Scientist: The target is an acetyltransferase family protein from Rhizobium rhizogenes: MPLKQREMIAAQLFVPSEEEIVWIAETLSPVREIGLVTISPHHDGDWREISYQFHPDFWGRGFAIEALAAIIEFAFIHLSDQVLVAETQSANLASRRLLQRLGMSELRRLSRFGSDQIIYSIRR

The starting antibody Fv, with heavy (HC) and light (LC) chains each numbered sequentially, is: VH: QVQLVQSGAEVKKPGASVKVSCKASGYGFDEHVINWVRQATGQGLEWMGWIDPEDGDIGYAQKFQGRVTMTRNTSISTAYMELSSLRSEDTAVYYCAREYDRLSPFVLAYWGQGTTVTVSS VL: QSVLTQPPSVSAAPGQKVTISCSGSSSNIGSYHVSWYQQLPGTAPKLLIYDSSKRPSGIPDRFSGSKSGTSATLGITGLQTGDEADYYCGTLDISRGAEAVFGGGTKLTVL

A model of the two together, with the target as the first chain:
């Protein structure tokens, strides 16, 4: 079937614990695994973090923003989350742009193990 | 001074395609995302999608997925929006608009003058 | 139907104040900042307000914006006949792939 379907990402839910949820992001036609998205406890706060890894062959094609936007919406509607956070290195411009396009705002900056980090947040 | 200059009016028949251009000046073309918005006569604004000129990344509104293609030519600082399989309902003014900055997605600070596309038999 | 709901029209006399509402949901206004656009007859839209309440350079302080919960408001004081225009709110909607959405528009008439 054509790869030009409106929804190009299918997520498959894996729940290894009640506090951690993992999705596998997939294309629809043909079905291919393209990345992982996780919601899990954040080290430094009360709000859960969203994290992600996408296969480099699928970068720059809108797949990451589609998958992450759907999962953020799912968390706000179907889970108890009122705020989600994401942490990335300040030098990781690709991740920072992705988070900003998802509507996340810079919450604070910090240093971890010699690397400058930025924590972004989005609230319900 | 930021300026977006769009190509001229187009008249098309149903089933054809149209490609509207948007030439940017007054800033580094790679530095800011371009959005496309259309407006039918007497109607509101309808968002179509965005293109990041730096790497060509795109995001399209679901309504236009499969019919719209956004591209750019960085050597001439020009963005393009192509809409295929035109219908009479696609008759509208088509605008390009530059985002305020990379921390303000979908905040459309600078607008082109608009390109009227008329689809009639 | 527009995802963001605006009144179709508002009116007031010169010198008066008017407010224009923009009502959305948790997936848009509740999650992201709101922008406002003015469209004078026959022209392209112009950004009036970004980040829900900030004015770009050149926009007079009689234009103001605010946001509370899933609603946003544009305020215009000291109305002038040159303010007759269509006004649109806009924001991100994180449903359906993070799309920008606009309100249906509000026609302001200065009587």
């Amino acid at each position: 079937m054509p790869l030009k379907q409106r929804e190009m990402i299918a997520a498959q839910l894996f729940v290894p614990s009640e506090e951690e949820i993992v999705w596998i992001a997939e294309t629809l036609s043909p079905v291919r695994e393209i990345g992982l998205v996780t919601i899990s406890p954040h080290h430094d706060g009360d709000w859960r973090e969203i994290s992600y890894q996408f296969h480099p062959d699928f970068w720059g094609r809108g797949f990451a923003i589609e998958a992450l936007a759907a999962i953020i919406e799912f968390a706000f509607i179907h889970l108890s989350d009122q705020v989600l956070v994401a942490e990335t290195q300040s030098a990781n411009l690709a991740s920072r742009r992705l988070l900003q396009r998802l509507g996340m705002s810079e919450l604070r900056r910090l240093s971890r193990f010699g690397s400058d980090q930025i924590i972004y947040s989005i609230r319900r | 001074q930021v300026q977006l200059v769009q190509s001229g009016a187009e008249v098309k028949k149903p089933g054809a395609s149209v490609k509207v251009s948007c030439k940017a000046s007054g800033y580094g073309f790679d530095e800011h995302v371009i959005n496309w918005v259309r407006q039918a006569t007497g109607q509101g604004l309808e968002w179509m999608g965005w293109i990041d000129p730096e790497d060509g990344d795109i995001g399209y509104a679901q309504k236009f997925q499969g019919r719209v293609t956004m591209t750019r030519n960085t050597s001439i600082s020009t963005a393009y929006m192509e809409l295929s399989s035109l219908r009479s309902e696609d008759t509208a003014v088509y605008y390009c608009a530059r985002e305020y900055d990379r921390l303000s997605p979908f905040v459309l600070a600078y607008w082109g003058q608009g390109t009227t596309v008329t689809v009639s038999s | 139907q527009s995802v963001l709901t605006q009144p179709p029209s508002v009116s007031a006399a010169p010198g008066q104040k008017v407010t224009i509402s923009c009502s959305g949901s948790s997936s848009n206004i509740g999650s992201y900042h709101v922008s406002w656009y003015q469209q004078l007859p026959g022209t392209a839209p112009k950004l009036l307000i970004y980040d829900s309440s900030k004015r770009p350079s050149g926009i007079p302080d009689r234009f103001s914006g605010s946001k509370s919960g899933t609603s946003a408001t544009l305020g215009i004081t000291g109305l002038q006949t040159g303010d007759e225009a269509d006004y649109y709110c806009g924001t991100l909607d994180i449903s359906r792939g993070a799309e920008a959405v606009f309100g249906g528009g509000t026609k302001l008439t200065v009587l």

Colleague: All structures and binding effects here are inferred by computation rather than measured.

Scientist: Does HC proline 105 to aspartate, in CDR-H3, bring stronger predicted binding than the start?

Colleague: The start has no reliable bound pose, so its residues' contacts are unknown. With this mutation, predicted binding weakens. The variant's pose is also uncertain, and the start remains the current lead.

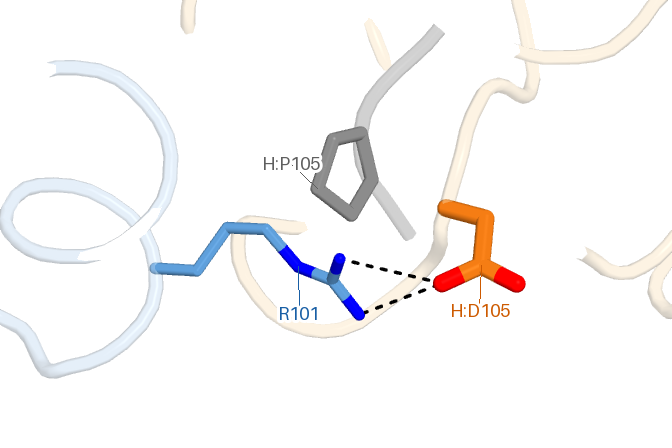
HC proline 105 to aspartate near target Arg101, with the old binder overlaid on the new pose, the old side chain gray, the new orange and target residues blue. Only one of the repeated predictions is pictured each time, with dashes for its possible hydrogen bonds; only those that persist from model to model count as bonds in the text.

Scientist: Does LC isoleucine 94 to phenylalanine, in CDR-L3, outperform the current lead?

Colleague: No, it is predicted to underperform. The larger, aromatic side chain has no dependable contacts to explain why.

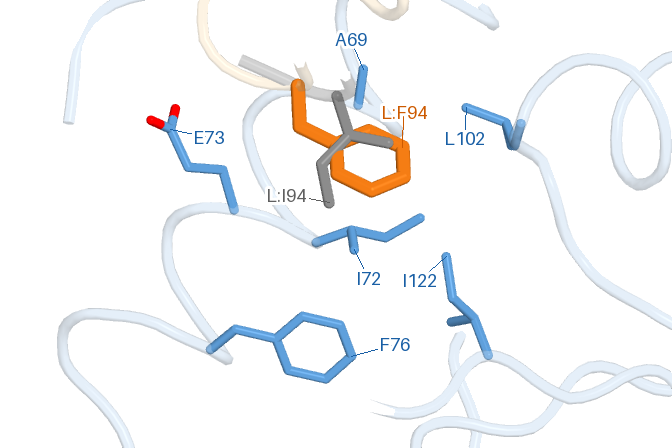
LC isoleucine 94 to phenylalanine, with target Ala69, Ile72 and Phe76.

Scientist: Hypothetically, would HC aspartate 57 to glycine, in CDR-H2, plus LC isoleucine 94 to leucine make binding worse or better?

Colleague: Worse, by prediction. The pose stays unresolved, and neither mutation can be blamed alone.

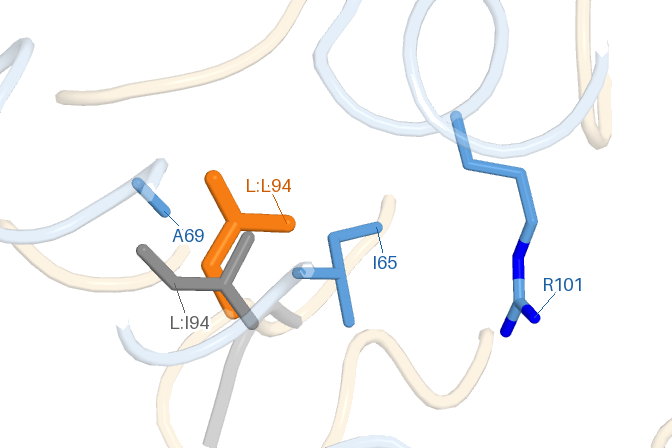
LC isoleucine 94 to leucine, old binder overlaid, with target Ile65, Ala69 and Arg101.

Scientist: Do LC serine 95 to histidine and LC glycine 97 to glutamine together strengthen binding?

Colleague: No, modelled binding weakens. Both add bulk to CDR-L3, but where that bulk lands is unclear.

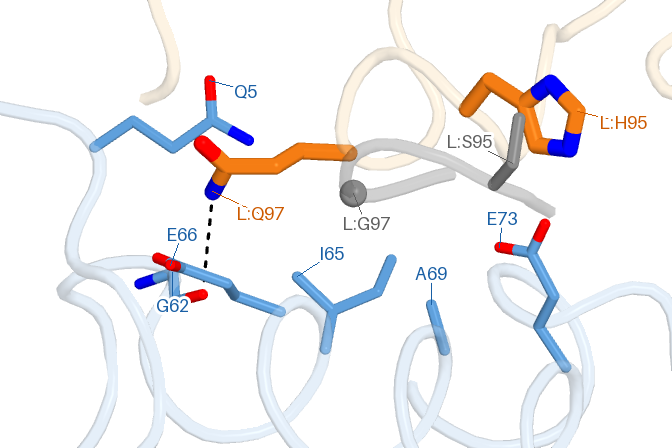
LC serine 95 to histidine and glycine 97 to glutamine, with target Ile65, Glu66 and Ala69.

Scientist: Does HC glutamate 99 to aspartate, in CDR-H3, beat the current lead?

Colleague: No, it is expected to bind less well. The charge is kept on a shorter side chain, so reach may matter, though no trustworthy pose supports this.

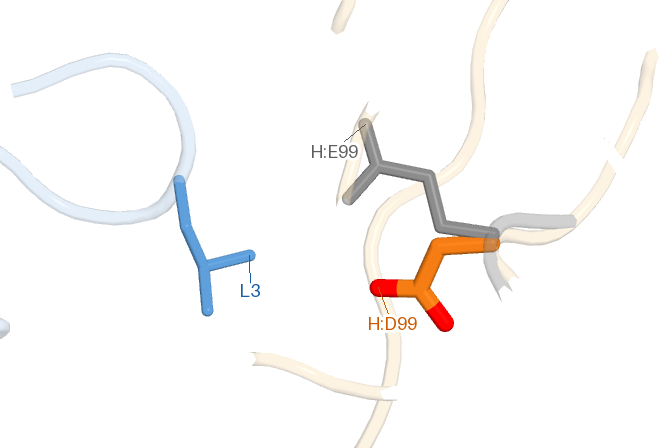
HC glutamate 99 to aspartate, old binder overlaid, with target Leu3.

Scientist: Would HC glutamate 99 to valine with LC isoleucine 94 to tyrosine be worse or better?

Colleague: Worse, as computed. A charge disappears and an aromatic ring arrives, and their effects cannot be separated.

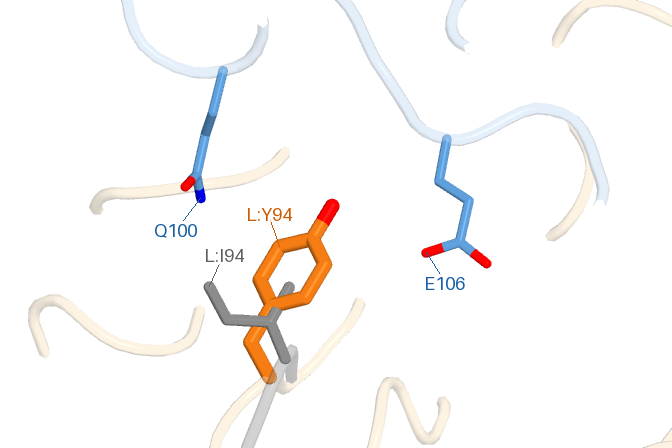
LC isoleucine 94 to tyrosine, old binder overlaid, with target Gln100 and Glu106.

Scientist: Does HC arginine 102 to lysine, in CDR-H3, tighten binding?

Colleague: No, predicted binding weakens. The pose is still unsettled, but positive charge alone apparently does not replace arginine.

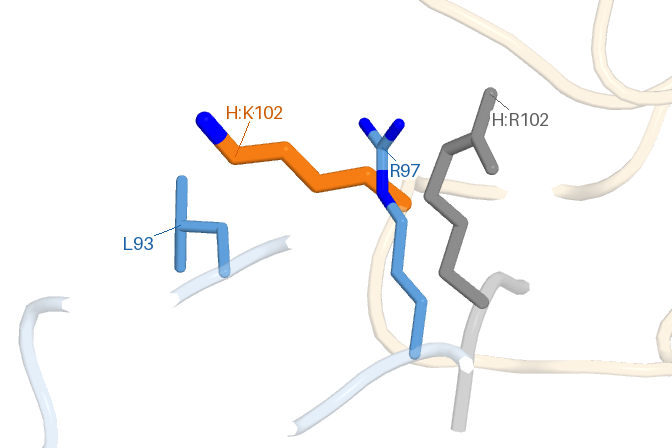
HC arginine 102 to lysine, with target Leu93 and Arg97.

Scientist: Does HC arginine 102 to phenylalanine outperform the current lead?

Colleague: No, they are predicted to perform about alike. This variant does have a credible pose, with the ring against target Leu93, Arg96 and Arg97. Arginine and phenylalanine both have a flat group that lysine lacks, so shape may count more than charge here. The current lead keeps arginine.

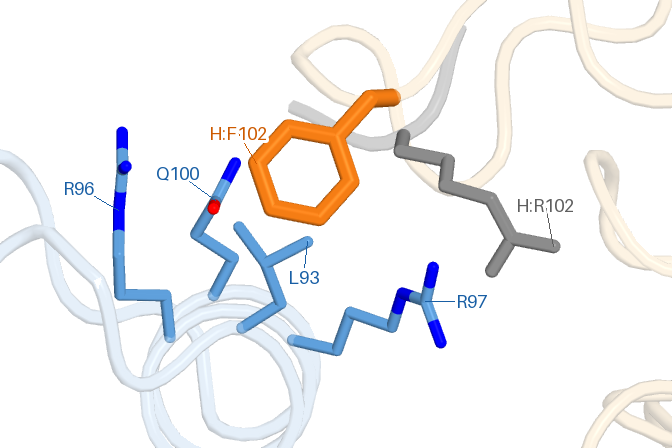
HC arginine 102 to phenylalanine, with target Leu93, Arg96 and Arg97.

Scientist: Would HC glutamate 99 to arginine plus LC glycine 97 to aspartate hurt or help?

Colleague: The pair is predicted to hurt. One reverses a charge and the other adds one, with no reliable contacts to show which matters.

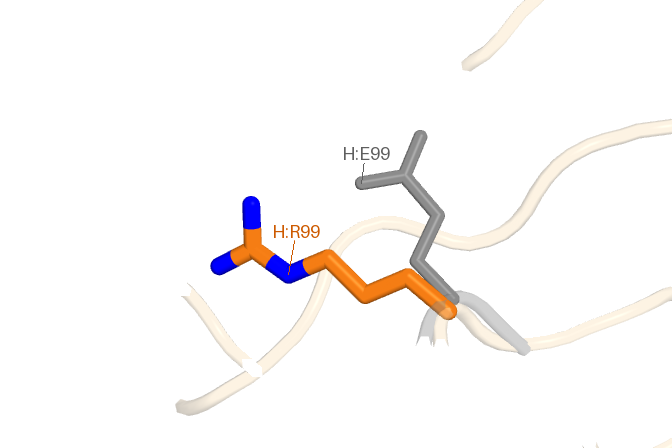
HC glutamate 99 to arginine, old binder overlaid, with no target residue close enough to draw.

Scientist: Does HC glutamate 99 to lysine, on its own, give stronger binding?

Colleague: No, computed binding weakens. Charge reversal seems unwelcome here, although the pose is too doubtful to say why.

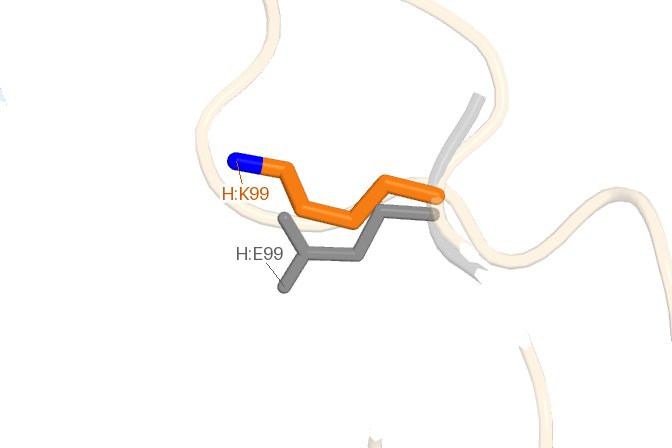
HC glutamate 99 to lysine, old binder overlaid, with no target residue near enough to show.

Scientist: Does HC glutamate 99 to tryptophan outdo the current lead?

Colleague: No, it falls short in the prediction, again without a clear pose. Aromatic bulk appears to be no substitute for the acid.

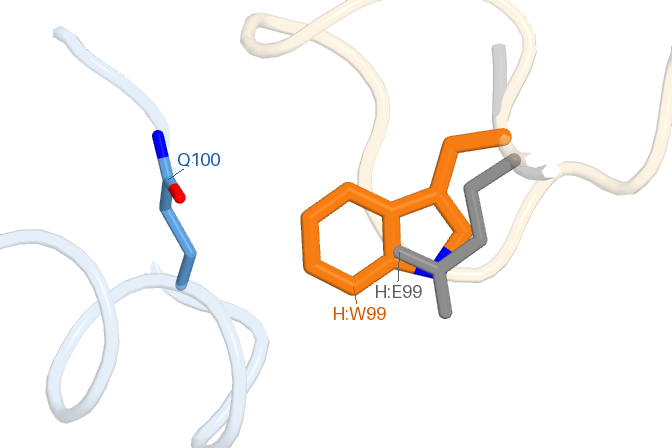
HC glutamate 99 to tryptophan, old binder overlaid, with target Gln100.

Scientist: Would HC tryptophan 50 to glutamine, in CDR-H2, with HC proline 105 to arginine make binding worse or better?

Colleague: Worse, as modelled. Losing an aromatic surface or loosening CDR-H3 could each be costly, but no firm contacts settle it. The start is still the current lead.

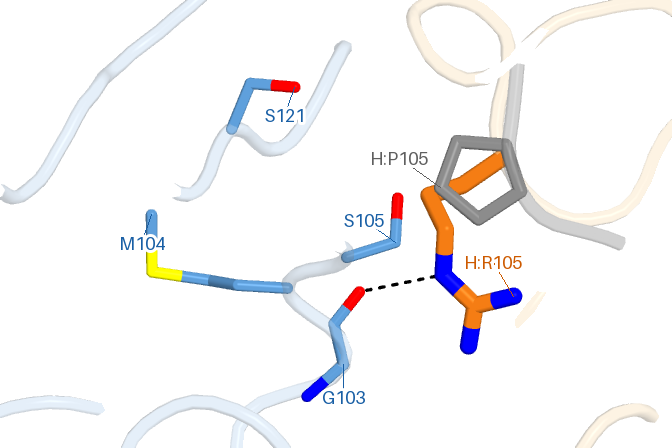
HC proline 105 to arginine, old binder overlaid, with target Gly103, Met104 and Ser105.

Scientist: Does HC glycine 59 to tyrosine, in CDR-H2, bring stronger binding?

Colleague: The glycine has no contacts we can assign. Yes, predicted binding becomes far stronger. The antibody now has a well-defined pose, in which HC Tyr59 hydrogen-bonds to target Arg6 and rests against target Arg6, Gly62 and Ile65. The ring probably fills space that glycine leaves empty, anchoring CDR-H2 where the target's loops meet a helix. This variant becomes the current lead.

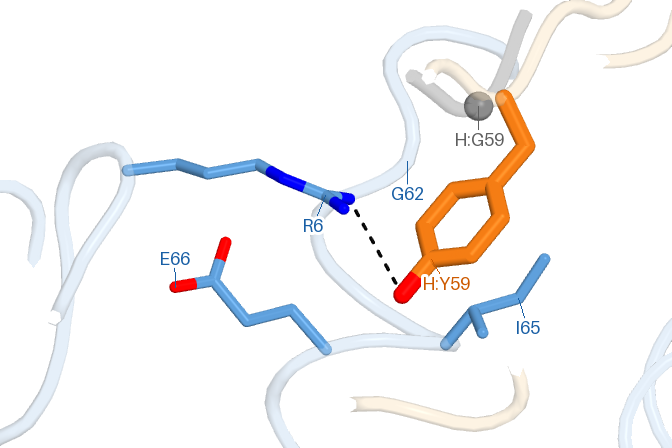
HC glycine 59 to tyrosine, with target Arg6, Gly62 and Ile65.

Scientist: In this background, does HC glutamate 99 to arginine outperform the current lead?

Colleague: Here HC Glu99 forms a salt bridge with target Arg101. The variant is predicted to underperform by a wide margin, and the pose becomes uncertain again. Arginine likely turns attraction into repulsion. A need for an acid long enough to reach target Arg101 would also fit the aspartate, valine, lysine and tryptophan variants. Glutamate stays.

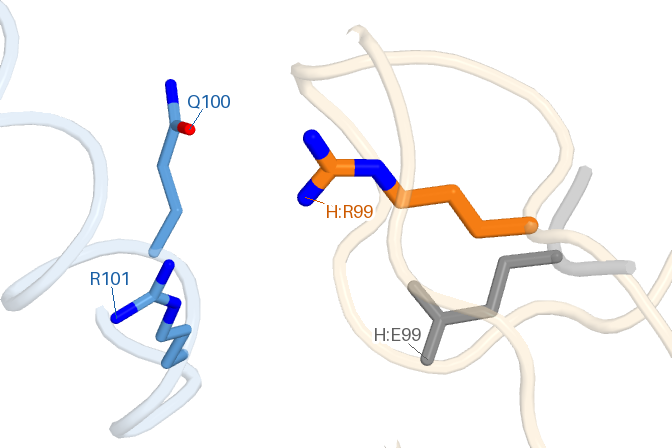
HC glutamate 99 to arginine, with target Gln100 and Arg101.

Scientist: Would HC phenylalanine 106 to glycine, in CDR-H3, plus LC isoleucine 94 to leucine be worse or better?

Colleague: HC Phe106 only grazes target Arg101, while LC Ile94 lies against target Ala69 and Ile72. Predicted binding is better, and both mutations enter the current lead. HC Gly106 makes no lasting target contact. LC Leu94 keeps isoleucine's partners and also reaches target Glu73, Phe76 and Ile122. Leucine branches farther from the backbone, which may suit this helix face. Still, neither mutation is tested alone, and the same leucine appeared in an earlier losing pair, so the credit cannot be assigned.

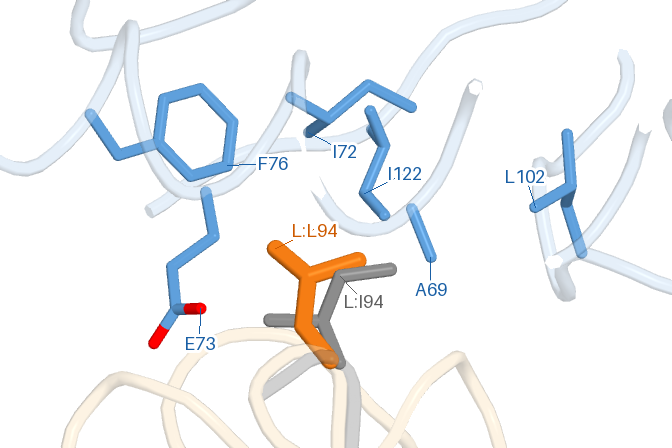
LC isoleucine 94 to leucine, with target Ala69, Ile72, Glu73, Phe76 and Ile122.

Scientist: Does LC serine 31 to isoleucine, in CDR-L1, strengthen binding?

Colleague: LC Ser31 hydrogen-bonds to the backbone of target Arg123. Yes, stronger binding is predicted, and the mutation is kept. Isoleucine gives up that bond and nestles against target Phe76, Ile122 and Arg124. Covering this largely nonpolar patch probably gains more than a hydrogen bond that water can also supply.

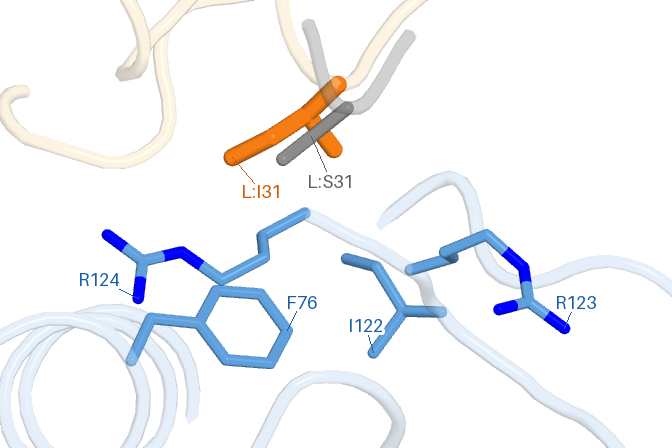
LC serine 31 to isoleucine, with target Phe76, Ile122, Arg123 and Arg124.

Scientist: Which design ranks best overall?

Colleague: The one carrying HC Tyr59, HC Gly106, LC Ile31 and LC Leu94, predicted to bind far better than the start: VH: QVQLVQSGAEVKKPGASVKVSCKASGYGFDEHVINWVRQATGQGLEWMGWIDPEDGDIYYAQKFQGRVTMTRNTSISTAYMELSSLRSEDTAVYYCAREYDRLSPGVLAYWGQGTTVTVSS VL: QSVLTQPPSVSAAPGQKVTISCSGSSSNIGIYHVSWYQQLPGTAPKLLIYDSSKRPSGIPDRFSGSKSGTSATLGITGLQTGDEADYYCGTLDLSRGAEAVFGGGTKLTVL

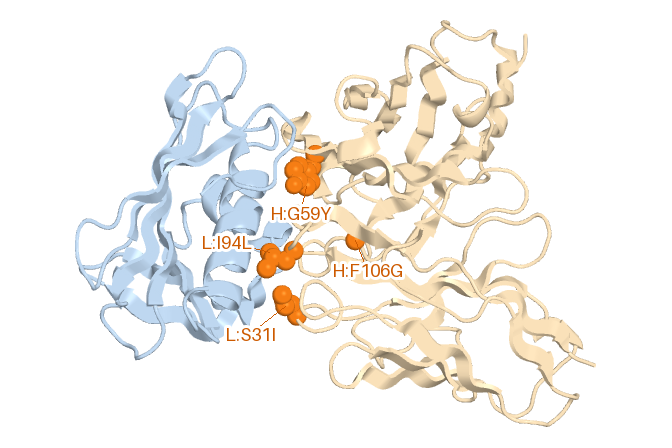
The final complex, with the target pale blue, the binder pale orange and side chains that differ from the start as orange spheres.

Scientist: What does this target want from a binder?

Colleague: The predictions favor tyrosine at HC 59, against target Arg6, Gly62 and Ile65, and glutamate at HC 99, paired with target Arg101. Around them in the final model, HC Trp50 covers target Ile65 and Arg101, and HC Glu54 forms a salt bridge with target Arg97. HC Arg102 also lies against target Arg97 despite their like charges, and phenylalanine serves about as well there in the starting background.

On the light chain, they favor aliphatic side chains: LC Ile31 on target Phe76 and Ile122, and LC Leu94, introduced alongside HC Gly106, on the target helix from Ala69 to Phe76.

They argue most strongly against reversing the charge at HC 99. Judging from the start, where the pose is uncertain, they also disfavor shortening or removing that acid, lysine at HC 102, aspartate at HC 105 and phenylalanine at LC 94.